Researcher: The target is the pyridoxamine 5'-phosphate oxidase N-terminal domain-containing protein from Bacteria, and the binder is an 84-residue minibinder.

Target sequence: MNDATRLLGEQQYVELTTFRRNGTPVATPVWIAPDGDDLLIVTVDDTGKTKRLAHTARVELRPCDMRGRVDTDAPRYAARARVERGEAAVARVKKAVGAKYGWWYRALTLFEPVLDRLPGRKVRAAIIVTDVELLES

Starting binder sequence: SEREKVKKEIRELYKQLKNKLKTEDFSGLEKEGSHNQEFYSTMKITVKNYDKIKLDSLSLKDLKAVRLFLKASLEFLEEYKKSQ

Predicted structure:
């Protein structure tokens, strides 16, 4: 694991930027967790992020706060991301996020058997972030 | 009983969460794709479908999971407000 990956994996919140076909950036705050040389993000599938990643793997990342506010001096990182689907991919990301974020995510995962009985339950996917490089500020 | 105590707590937490979501502004949590949006979306689905949870049909373990989720939801919303 390189230093950029390690430093991002230590952040409580990270702004993930994905790109529309015309190059327009779309930034959202995410929870991010390390797993080996990868960084993992749990997401709801069939959203803007997963649709944008279907046409380009390019992403950018910056540390942020809970509301997505980025300090002026926050480092910026380039990376590649892909979406992985299915029970194994979702289990992998849930394990990594649960190990990092503790009781809020544990509360959600313990609740999931009850939640799965309700209508409107959204399918989850994993975003796998690789090739993290610090960008020059 | 423990079951009845836990169910009573769930009903109170639900009432608090439903009221908080109705009366306070959390529109910033609707940002697409955020992990915060996922947790928030789950809260909304839960409140909307509360009557379908059928508390009387749940094991004590699942009742405790519902209670924990409602507590975590309220704490998350308070943390969000404090981050303002």
């Amino acid at each position: 694991m390189n230093d950029a990956t390690r430093l991002l994996g230590e952040q409580q919140y990270v702004e993930l930027t994905t790109f529309r076909r015309n190059g327009t950036p779309v930034a959202t705050p995410v929870w991010i967790a390390p797993d080996g040389d990868d960084l993992l993000i749990v997401t709801v599938d069939d959203t803007g992020k997963t649709k944008r990643l279907a046409h380009t793997a390019r992403v950018e990342l910056r540390p942020c706060d809970m509301r997505g506010r980025v300090d002026t001096d926050a480092p910026r990182y380039a990376a590649r991301a892909r979406v992985e689907r299915g029970e194994a991919a979702v289990a992998r990301v849930k394990k990594a996020v649960g190990a990092k974020y503790g009781w809020w995510y544990r509360a959600l995962t313990l609740f999931e058997p009850v939640l799965d009985r309700l209508p409107g339950r959204k399918v989850r996917a994993a975003i796998i972030v690789t090739d993290v490089e610090l960008l020059e500020s | 009983s423990e079951r009845e105590k836990v169910k009573k707590e769930i009903r109170e937490l639900y009432k608090q969460l439903k009221n908080k979501l109705k009366t306070e502004d959390f529109s910033g949590l609707e940002k697409e794709g955020s992990h915060n949006q996922e947790f928030y979306s789950t809260m909304k689905i839960t409140v909307k479908n509360y009557d379908k949870i059928k508390l009387d049909s749940l094991s004590l373990k699942d009742l405790k999971a519902v209670r924990l989720f409602l507590k975590a939801s309220l704490e998350f919303l308070e943390e969000y407000k404090k981050s303002q």

Where do they meet?

Modeller: Every structure and binding outcome discussed here is the output of a prediction model, not a laboratory measurement. In the starting model, the binder lays two helices and the loop before them on the target. Helix 2 runs from the target's Pro29 and Trp31, past Phe111, to Leu118 and Pro119. Helix 3 covers the target's Trp103, Trp104, Leu108 and Phe111, ending near Met66 and Arg67. The site is mostly greasy and aromatic, with charged residues at its edges.

Researcher: Take the mutant Ala65Leu + Phe69Ala, both on helix 3. What happens?

Modeller: It falls far behind the starting design in the prediction. Ala65 sits on the target's Leu110, and Phe69 packs on its Leu108 and Phe111. The mutant gets no reliable placement, so there are no new contacts to compare. Losing a large aromatic from a greasy patch is a likely cost, but Ala65Leu isn't separated from it.

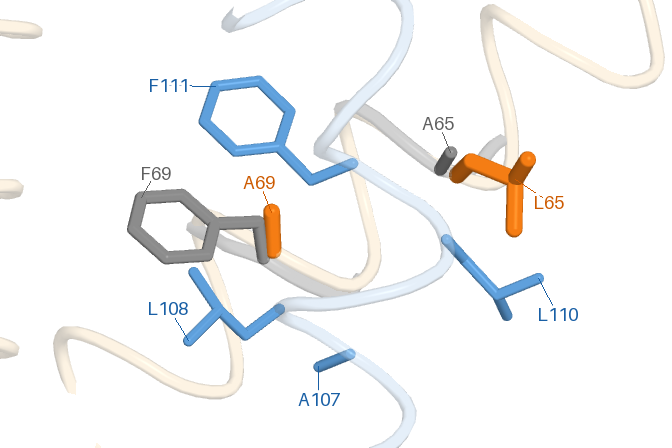
Phe69Ala and Ala65Leu near the target's Leu108, Leu110 and Phe111, with the old side chains gray, the new ones orange and the target's residues blue. Dashes in these pictures mark polar contacts in a single prediction; a bond that most other predictions lack is treated as absent in the text.

Researcher: Next, Ile53Glu + Leu58Phe, at the end of helix 2 and in the following loop?

Modeller: The calculation disfavors this mutant. Ile53 packs on the target's Val114 and Leu118, whereas Glu53 holds no steady contact. Phe58 does pack on Val114, which Leu58 only grazes, but Ala65 loses Leu110. Putting a charge in a greasy contact probably hurts.

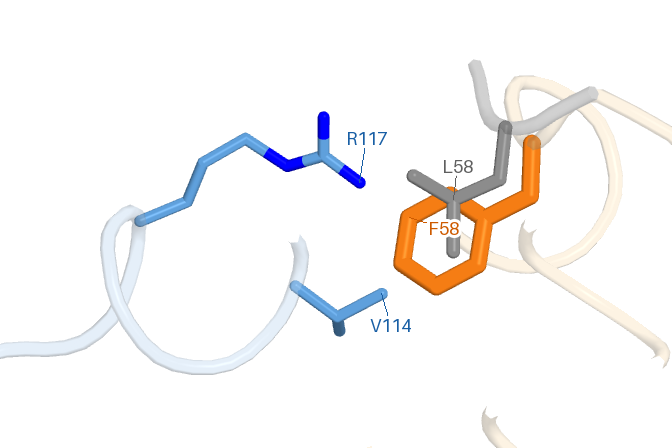
Leu58Phe beside the target's Val114 and Arg117.

Researcher: And Glu32Ser + Ala65Trp, one change in the loop and one on helix 3?

Modeller: Binding is predicted to be strongly impaired. Glu32 makes only light contact with the target's Thr28 and Lys49, while Ala65 packs on Leu110. Again the model finds no dependable pose. Tryptophan may be too bulky for position 65, though the pair leaves that unproven.

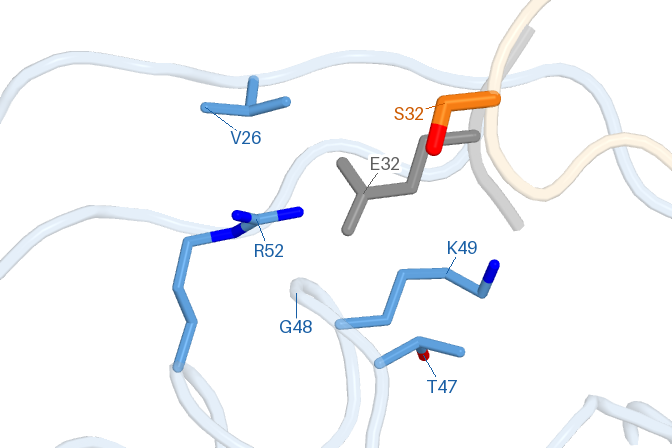
Glu32Ser near the target's Thr47, Gly48 and Lys49.

Researcher: What about Lys31Arg + Glu32Asp, side by side in that loop?

Modeller: The prediction puts it about level with the starting design, which stays the working design. Arg31 gains packing on the target's Pro29, where Lys31 has no steady contact. Asp32 still makes only light contact, and Thr42 loses Phe111. Both changes conserve charge, which may be why little shifts.

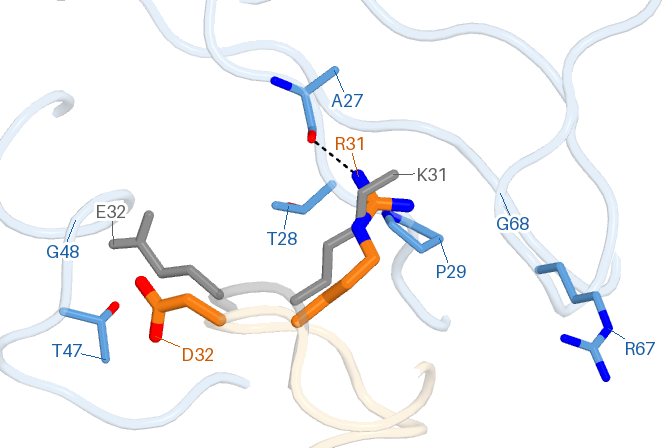
Lys31Arg and Glu32Asp near the target's Thr28, Pro29 and Thr47.

Researcher: Now Thr42Gln + Asn49Ala, both on helix 2?

Modeller: This one comes out far behind. Thr42 packs on the target's Leu108, Phe111 and Leu115, and Asn49 on its Leu118 and Pro119. No trustworthy pose emerges for the mutant. A longer polar side chain may fit poorly at position 42, but the two changes can't be told apart.

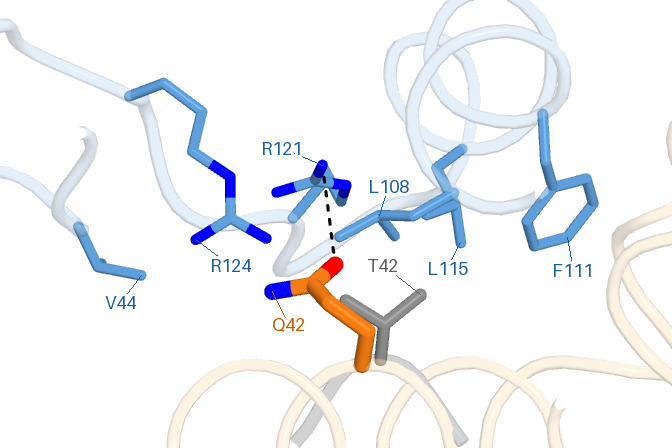
Thr42Gln near the target's Leu108, Phe111 and Leu115.

Researcher: His35Asp + Ile53Leu, at opposite ends of helix 2?

Modeller: No clear difference is predicted. His35 packs on the target's Trp31, Val42 and Tyr105; Asp35 packs on Val30 and Trp31 and hydrogen-bonds to the backbone of Trp31. Leu53 keeps Leu118 but drops Val114. Gains and losses may roughly cancel.

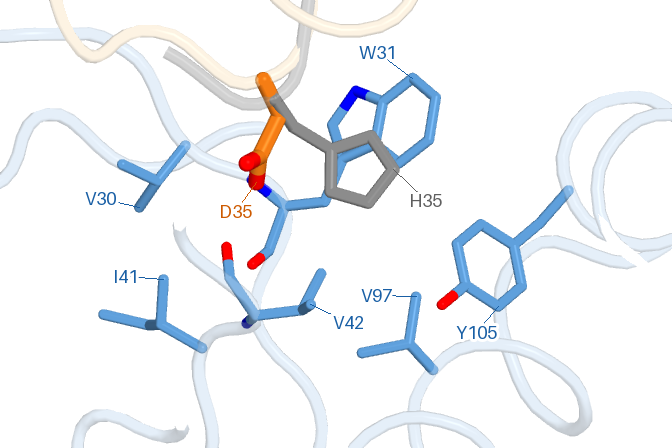
His35Asp near the target's Val30, Trp31, Val42 and Tyr105.

Researcher: His35Ser + Tyr80Trp, the first on helix 2 and the second near the end of helix 3?

Modeller: The mutant is predicted to improve binding, and it becomes the working design. Ser35 packs on the target's Val30 and Trp31, hydrogen-bonds to the backbone of Trp31, and pairs backbone to backbone with Pro29. Trp80 still packs on Met66 and Arg67 but gives up its side chain's hydrogen bond to Arg67. Small, uncharged serine may suit this spot, though the tryptophan's share is unknown.

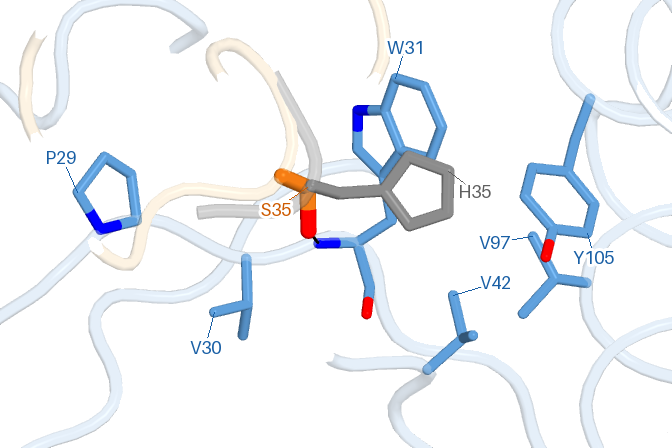
His35Ser near the target's Pro29, Val30, Trp31 and Val42.

Researcher: On that design, Leu68Ala + Glu75Ser, both on helix 3?

Modeller: It is about even with the working design in the calculation. Leu68 packs on the target's Trp103 and Ala107, which Ala68 only skims. Ser75 still packs on Trp103, but its hydrogen bond moves from Trp103 to Trp104. Trimming here seems tolerated, perhaps because contact with the tryptophans isn't wholly lost.

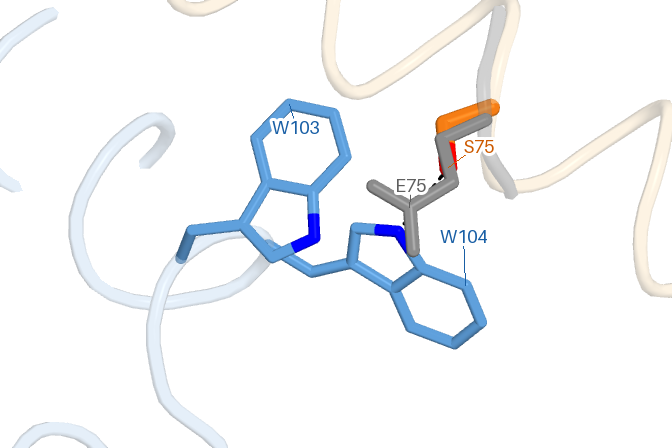
Glu75Ser beside the target's Trp103 and Trp104.

Researcher: Asn36Gln + Ile45Arg, both on helix 2?

Modeller: The pair comes out ahead in the prediction and is carried forward. Ile45 packs only on the target's Gly120. Arg45 packs on Leu115, Gly120 and Arg121 and hydrogen-bonds to the backbone of Leu115, Leu118, Pro119 and Gly120. Gln36 keeps its bond to the backbone of Met66 but loses the one to Tyr13. A long, polar arginine plausibly suits this exposed backbone, although Gln36 arrives with it.

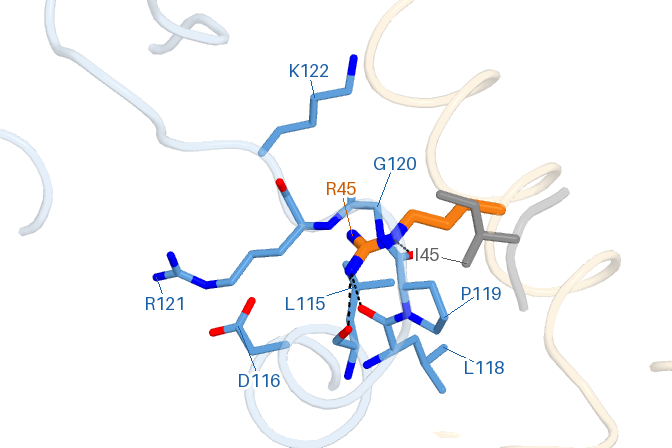
Ile45Arg near the target's Leu115, Leu118, Pro119 and Gly120.

Researcher: Then Arg45Ile + Trp80Tyr, which restores both earlier residues?

Modeller: The calculation disfavors it. Ile45 just touches the target's Pro119 and Gly120, and arginine's hydrogen bonds vanish. Tyr80 recovers its side chain's bond to Arg67, which evidently doesn't make up the difference. The lost polar contacts at 45 are the likelier cause, but both positions change.

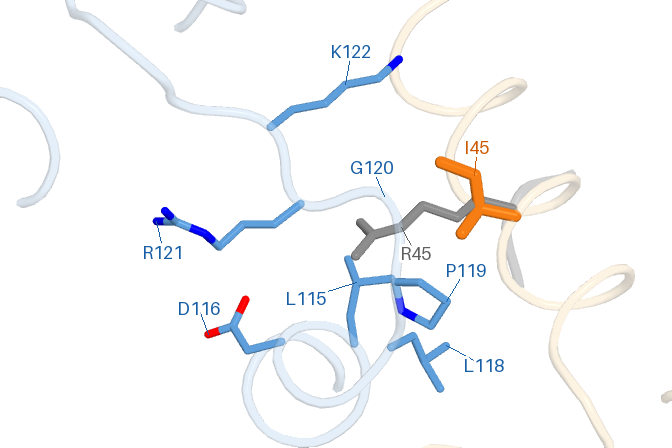
Arg45Ile near the target's Leu115, Leu118, Pro119 and Gly120.

Researcher: Lys52Leu + Val66Thr, one on each helix?

Modeller: Binding is predicted to improve, so this mutant is the new working design. Leu52 packs on the target's Pro119, as Lys52 does. Thr66 keeps Phe111 but loses Val114, which Ile53 picks up. Nonpolar leucine may be a better match for proline; the contacts don't show what threonine adds.

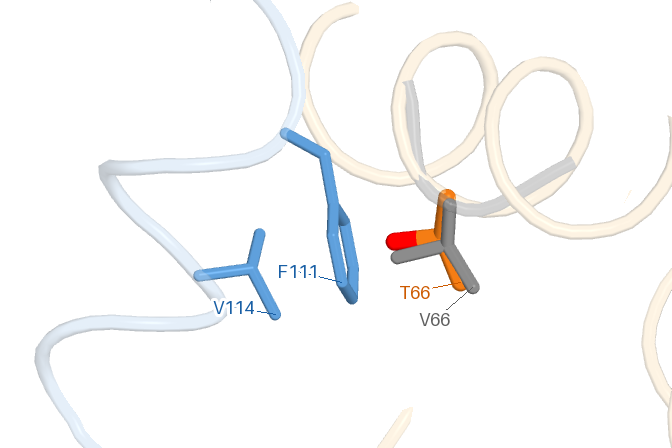
Val66Thr near the target's Phe111 and Val114.

Researcher: Lys31Gln + Leu68Ala, in the loop and on helix 3?

Modeller: The two designs are nearly tied in the prediction, and the working design stands. Gln31 keeps lysine's hydrogen bond to the backbone of the target's Ala27 but loses packing on Pro29. Ala68 holds Trp103 and drops Ala107. The surviving contacts may be enough.

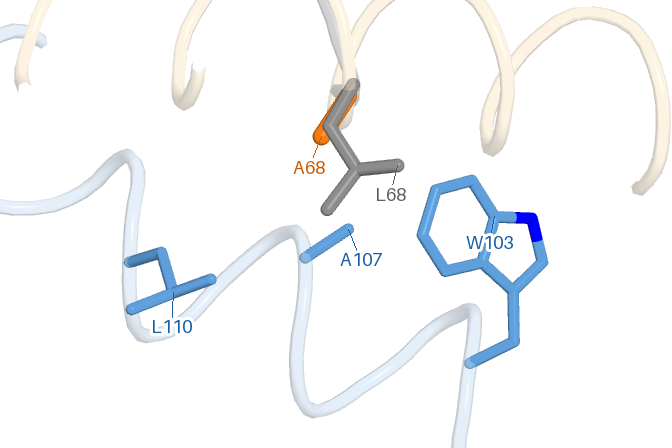
Leu68Ala near the target's Trp103, Ala107 and Leu110.

Researcher: Ser35Asp + Thr66Val, the second restoring valine?

Modeller: It is strongly disfavored by the calculation. Asp35 retains every contact of Ser35 with the target's Pro29, Val30 and Trp31, and Val66 regains Val114. Elsewhere, Glu38 loses Thr43 and Lys31 loses Pro29. These contacts don't account for so large a drop, and neither change can be singled out.

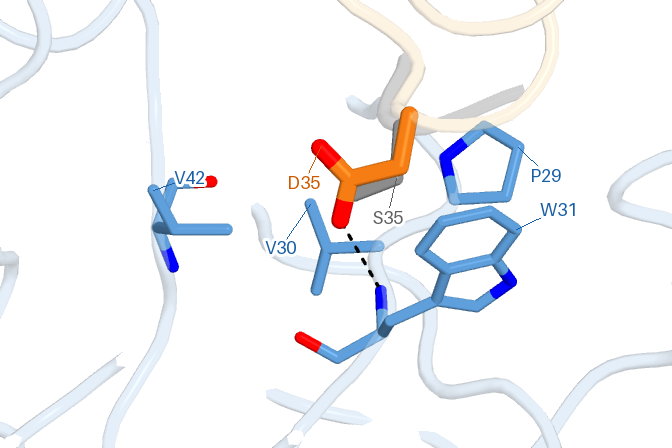
Ser35Asp near the target's Pro29, Val30 and Trp31.

Researcher: Glu38Gln + Phe76Trp, on helices 2 and 3?

Modeller: The prediction shows little change. Gln38 loses the salt bridge to the target's Lys49 but keeps hydrogen bonds to Thr43 and to the backbone of Val44. Trp76 packs on Trp31, Met66 and Trp104, just as Phe76 does. Similar size and polarity at 38, and an aromatic at 76, may explain the tie.

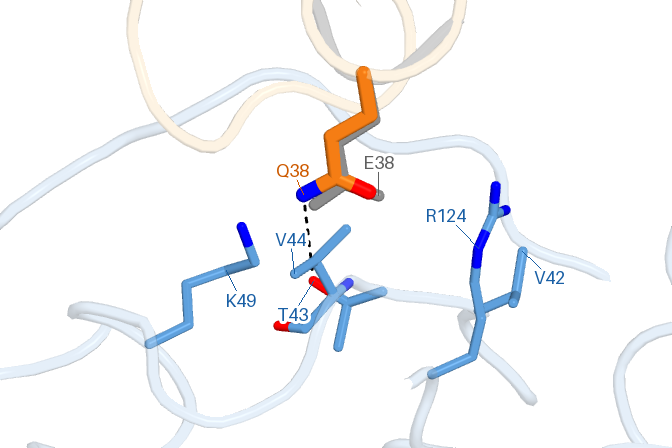
Glu38Gln near the target's Thr43, Val44, Lys49 and Arg124.

Researcher: Leu58Phe + Phe69Ser, in the loop and on helix 3?

Modeller: This mutant lands far behind the working design in the prediction. Phe58 packs on the target's Val114, as Leu58 does. Ser69 keeps Phe111 but loses Leu108, and Asp62 stops packing on Val114. Replacing a large aromatic with a small polar residue is the probable weakness, though Leu58Phe is present too.

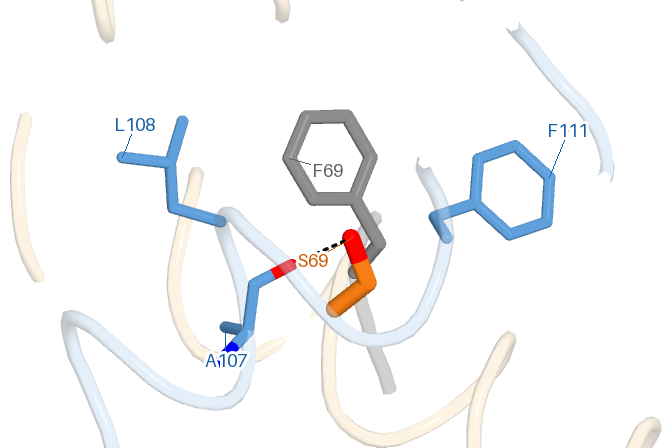
Phe69Ser near the target's Ala107, Leu108 and Phe111.

Researcher: Gln36Tyr + Asp62Arg, near the start of each helix?

Modeller: Binding is predicted to be greatly impaired. Tyr36 adds packing on the target's Pro29, Trp31 and Met66 to that on Tyr13. Asp62, however, forms a salt bridge with Arg117, and Arg62 puts like charge there instead. That repulsion is a reasonable explanation, but Tyr36 isn't cleared.

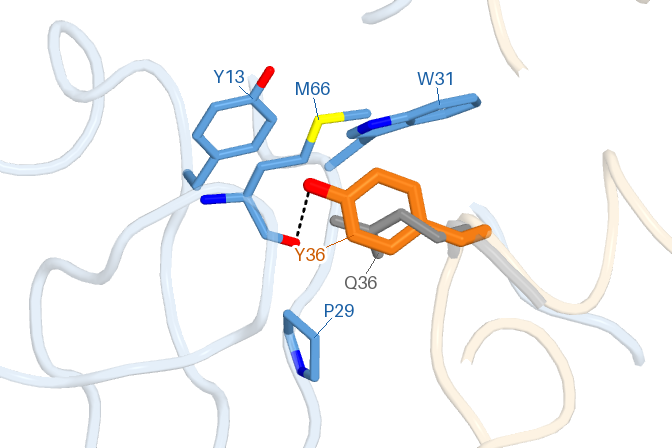
Gln36Tyr near the target's Tyr13, Pro29, Trp31 and Met66.

Researcher: Gln36Asn + Arg45Ile, again both on helix 2?

Modeller: The mutant comes out behind. Asn36 gains a hydrogen bond to the target's Tyr13, but Ile45 merely brushes the loop that Arg45 bonds to. Helix 3 also loses some packing on Met66 and Trp31. Losing arginine's polar contacts again fits the result, with Asn36 a possible contributor.

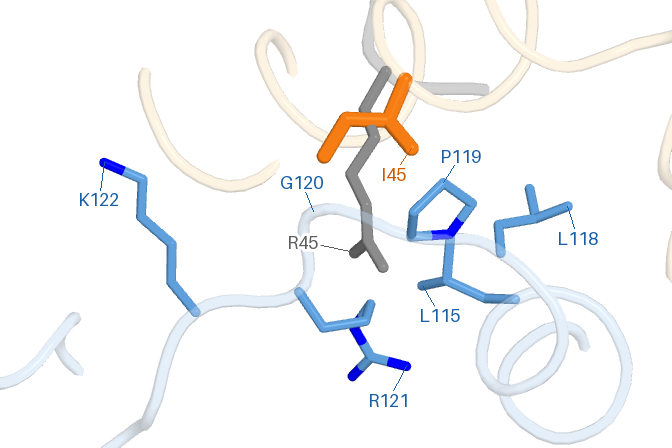
Arg45Ile near the target's Leu115, Leu118, Pro119 and Gly120.

Researcher: Glu32Asp + Glu38His, in the loop and on helix 2?

Modeller: It is disfavored by the calculation. Asp32 touches the target's Thr28 as lightly as Glu32 does. His38 gains a hydrogen bond to Arg124 but loses those to Thr43 and the backbone of Val44, plus the salt bridge to Lys49. Since Gln38 keeps those hydrogen bonds and roughly ties, they may matter more than the charge.

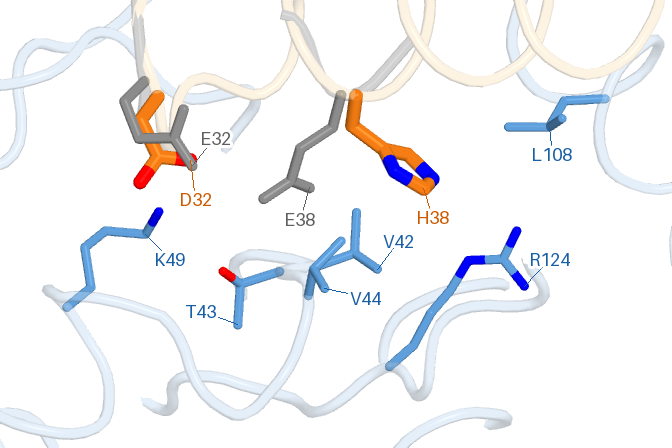
Glu38His and Glu32Asp near the target's Thr43, Val44, Lys49 and Arg124.

Researcher: Which design is best overall?

Modeller: The one that gains Lys52Leu + Val66Thr. It also carries His35Ser, Asn36Gln, Ile45Arg and Tyr80Trp, and is predicted to bind far better than the start.

Final binder sequence: SEREKVKKEIRELYKQLKNKLKTEDFSGLEKEGSSQQEFYSTMKRTVKNYDLIKLDSLSLKDLKATRLFLKASLEFLEEWKKSQ

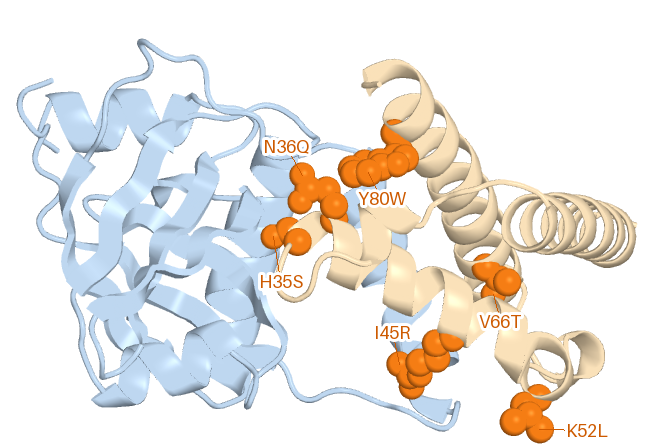
The whole final complex, with the target pale blue, the binder pale orange and the side chains that differ from the start as orange spheres.

Researcher: What does this target want from a binder?

Modeller: The predictions favor a greasy core with polar contacts around it. Phe69 should stay large and aromatic against the target's Leu108 and Phe111: both small replacements fall far behind, though each has a partner change. Position 65 seems to want small alanine, since leucine and tryptophan both fare badly in pairs. Ile53 should stay nonpolar, and position 76 appears to accept either phenylalanine or tryptophan. Leu68 can shrink to alanine at little predicted cost.

At the edges, position 45 favors a long, polar arginine that reaches the backbone of the 115–120 stretch; both returns to isoleucine come out behind. Position 38 favors a side chain that hydrogen-bonds to Thr43 and the Val44 backbone, and position 62 an acid facing Arg117. Serine at 35, leucine at 52, threonine at 66 and tryptophan at 80 belong to the best design, but their separate worth is unresolved. The things to avoid are charge buried in the greasy patch, like charge beside Arg117, and extra bulk at 65.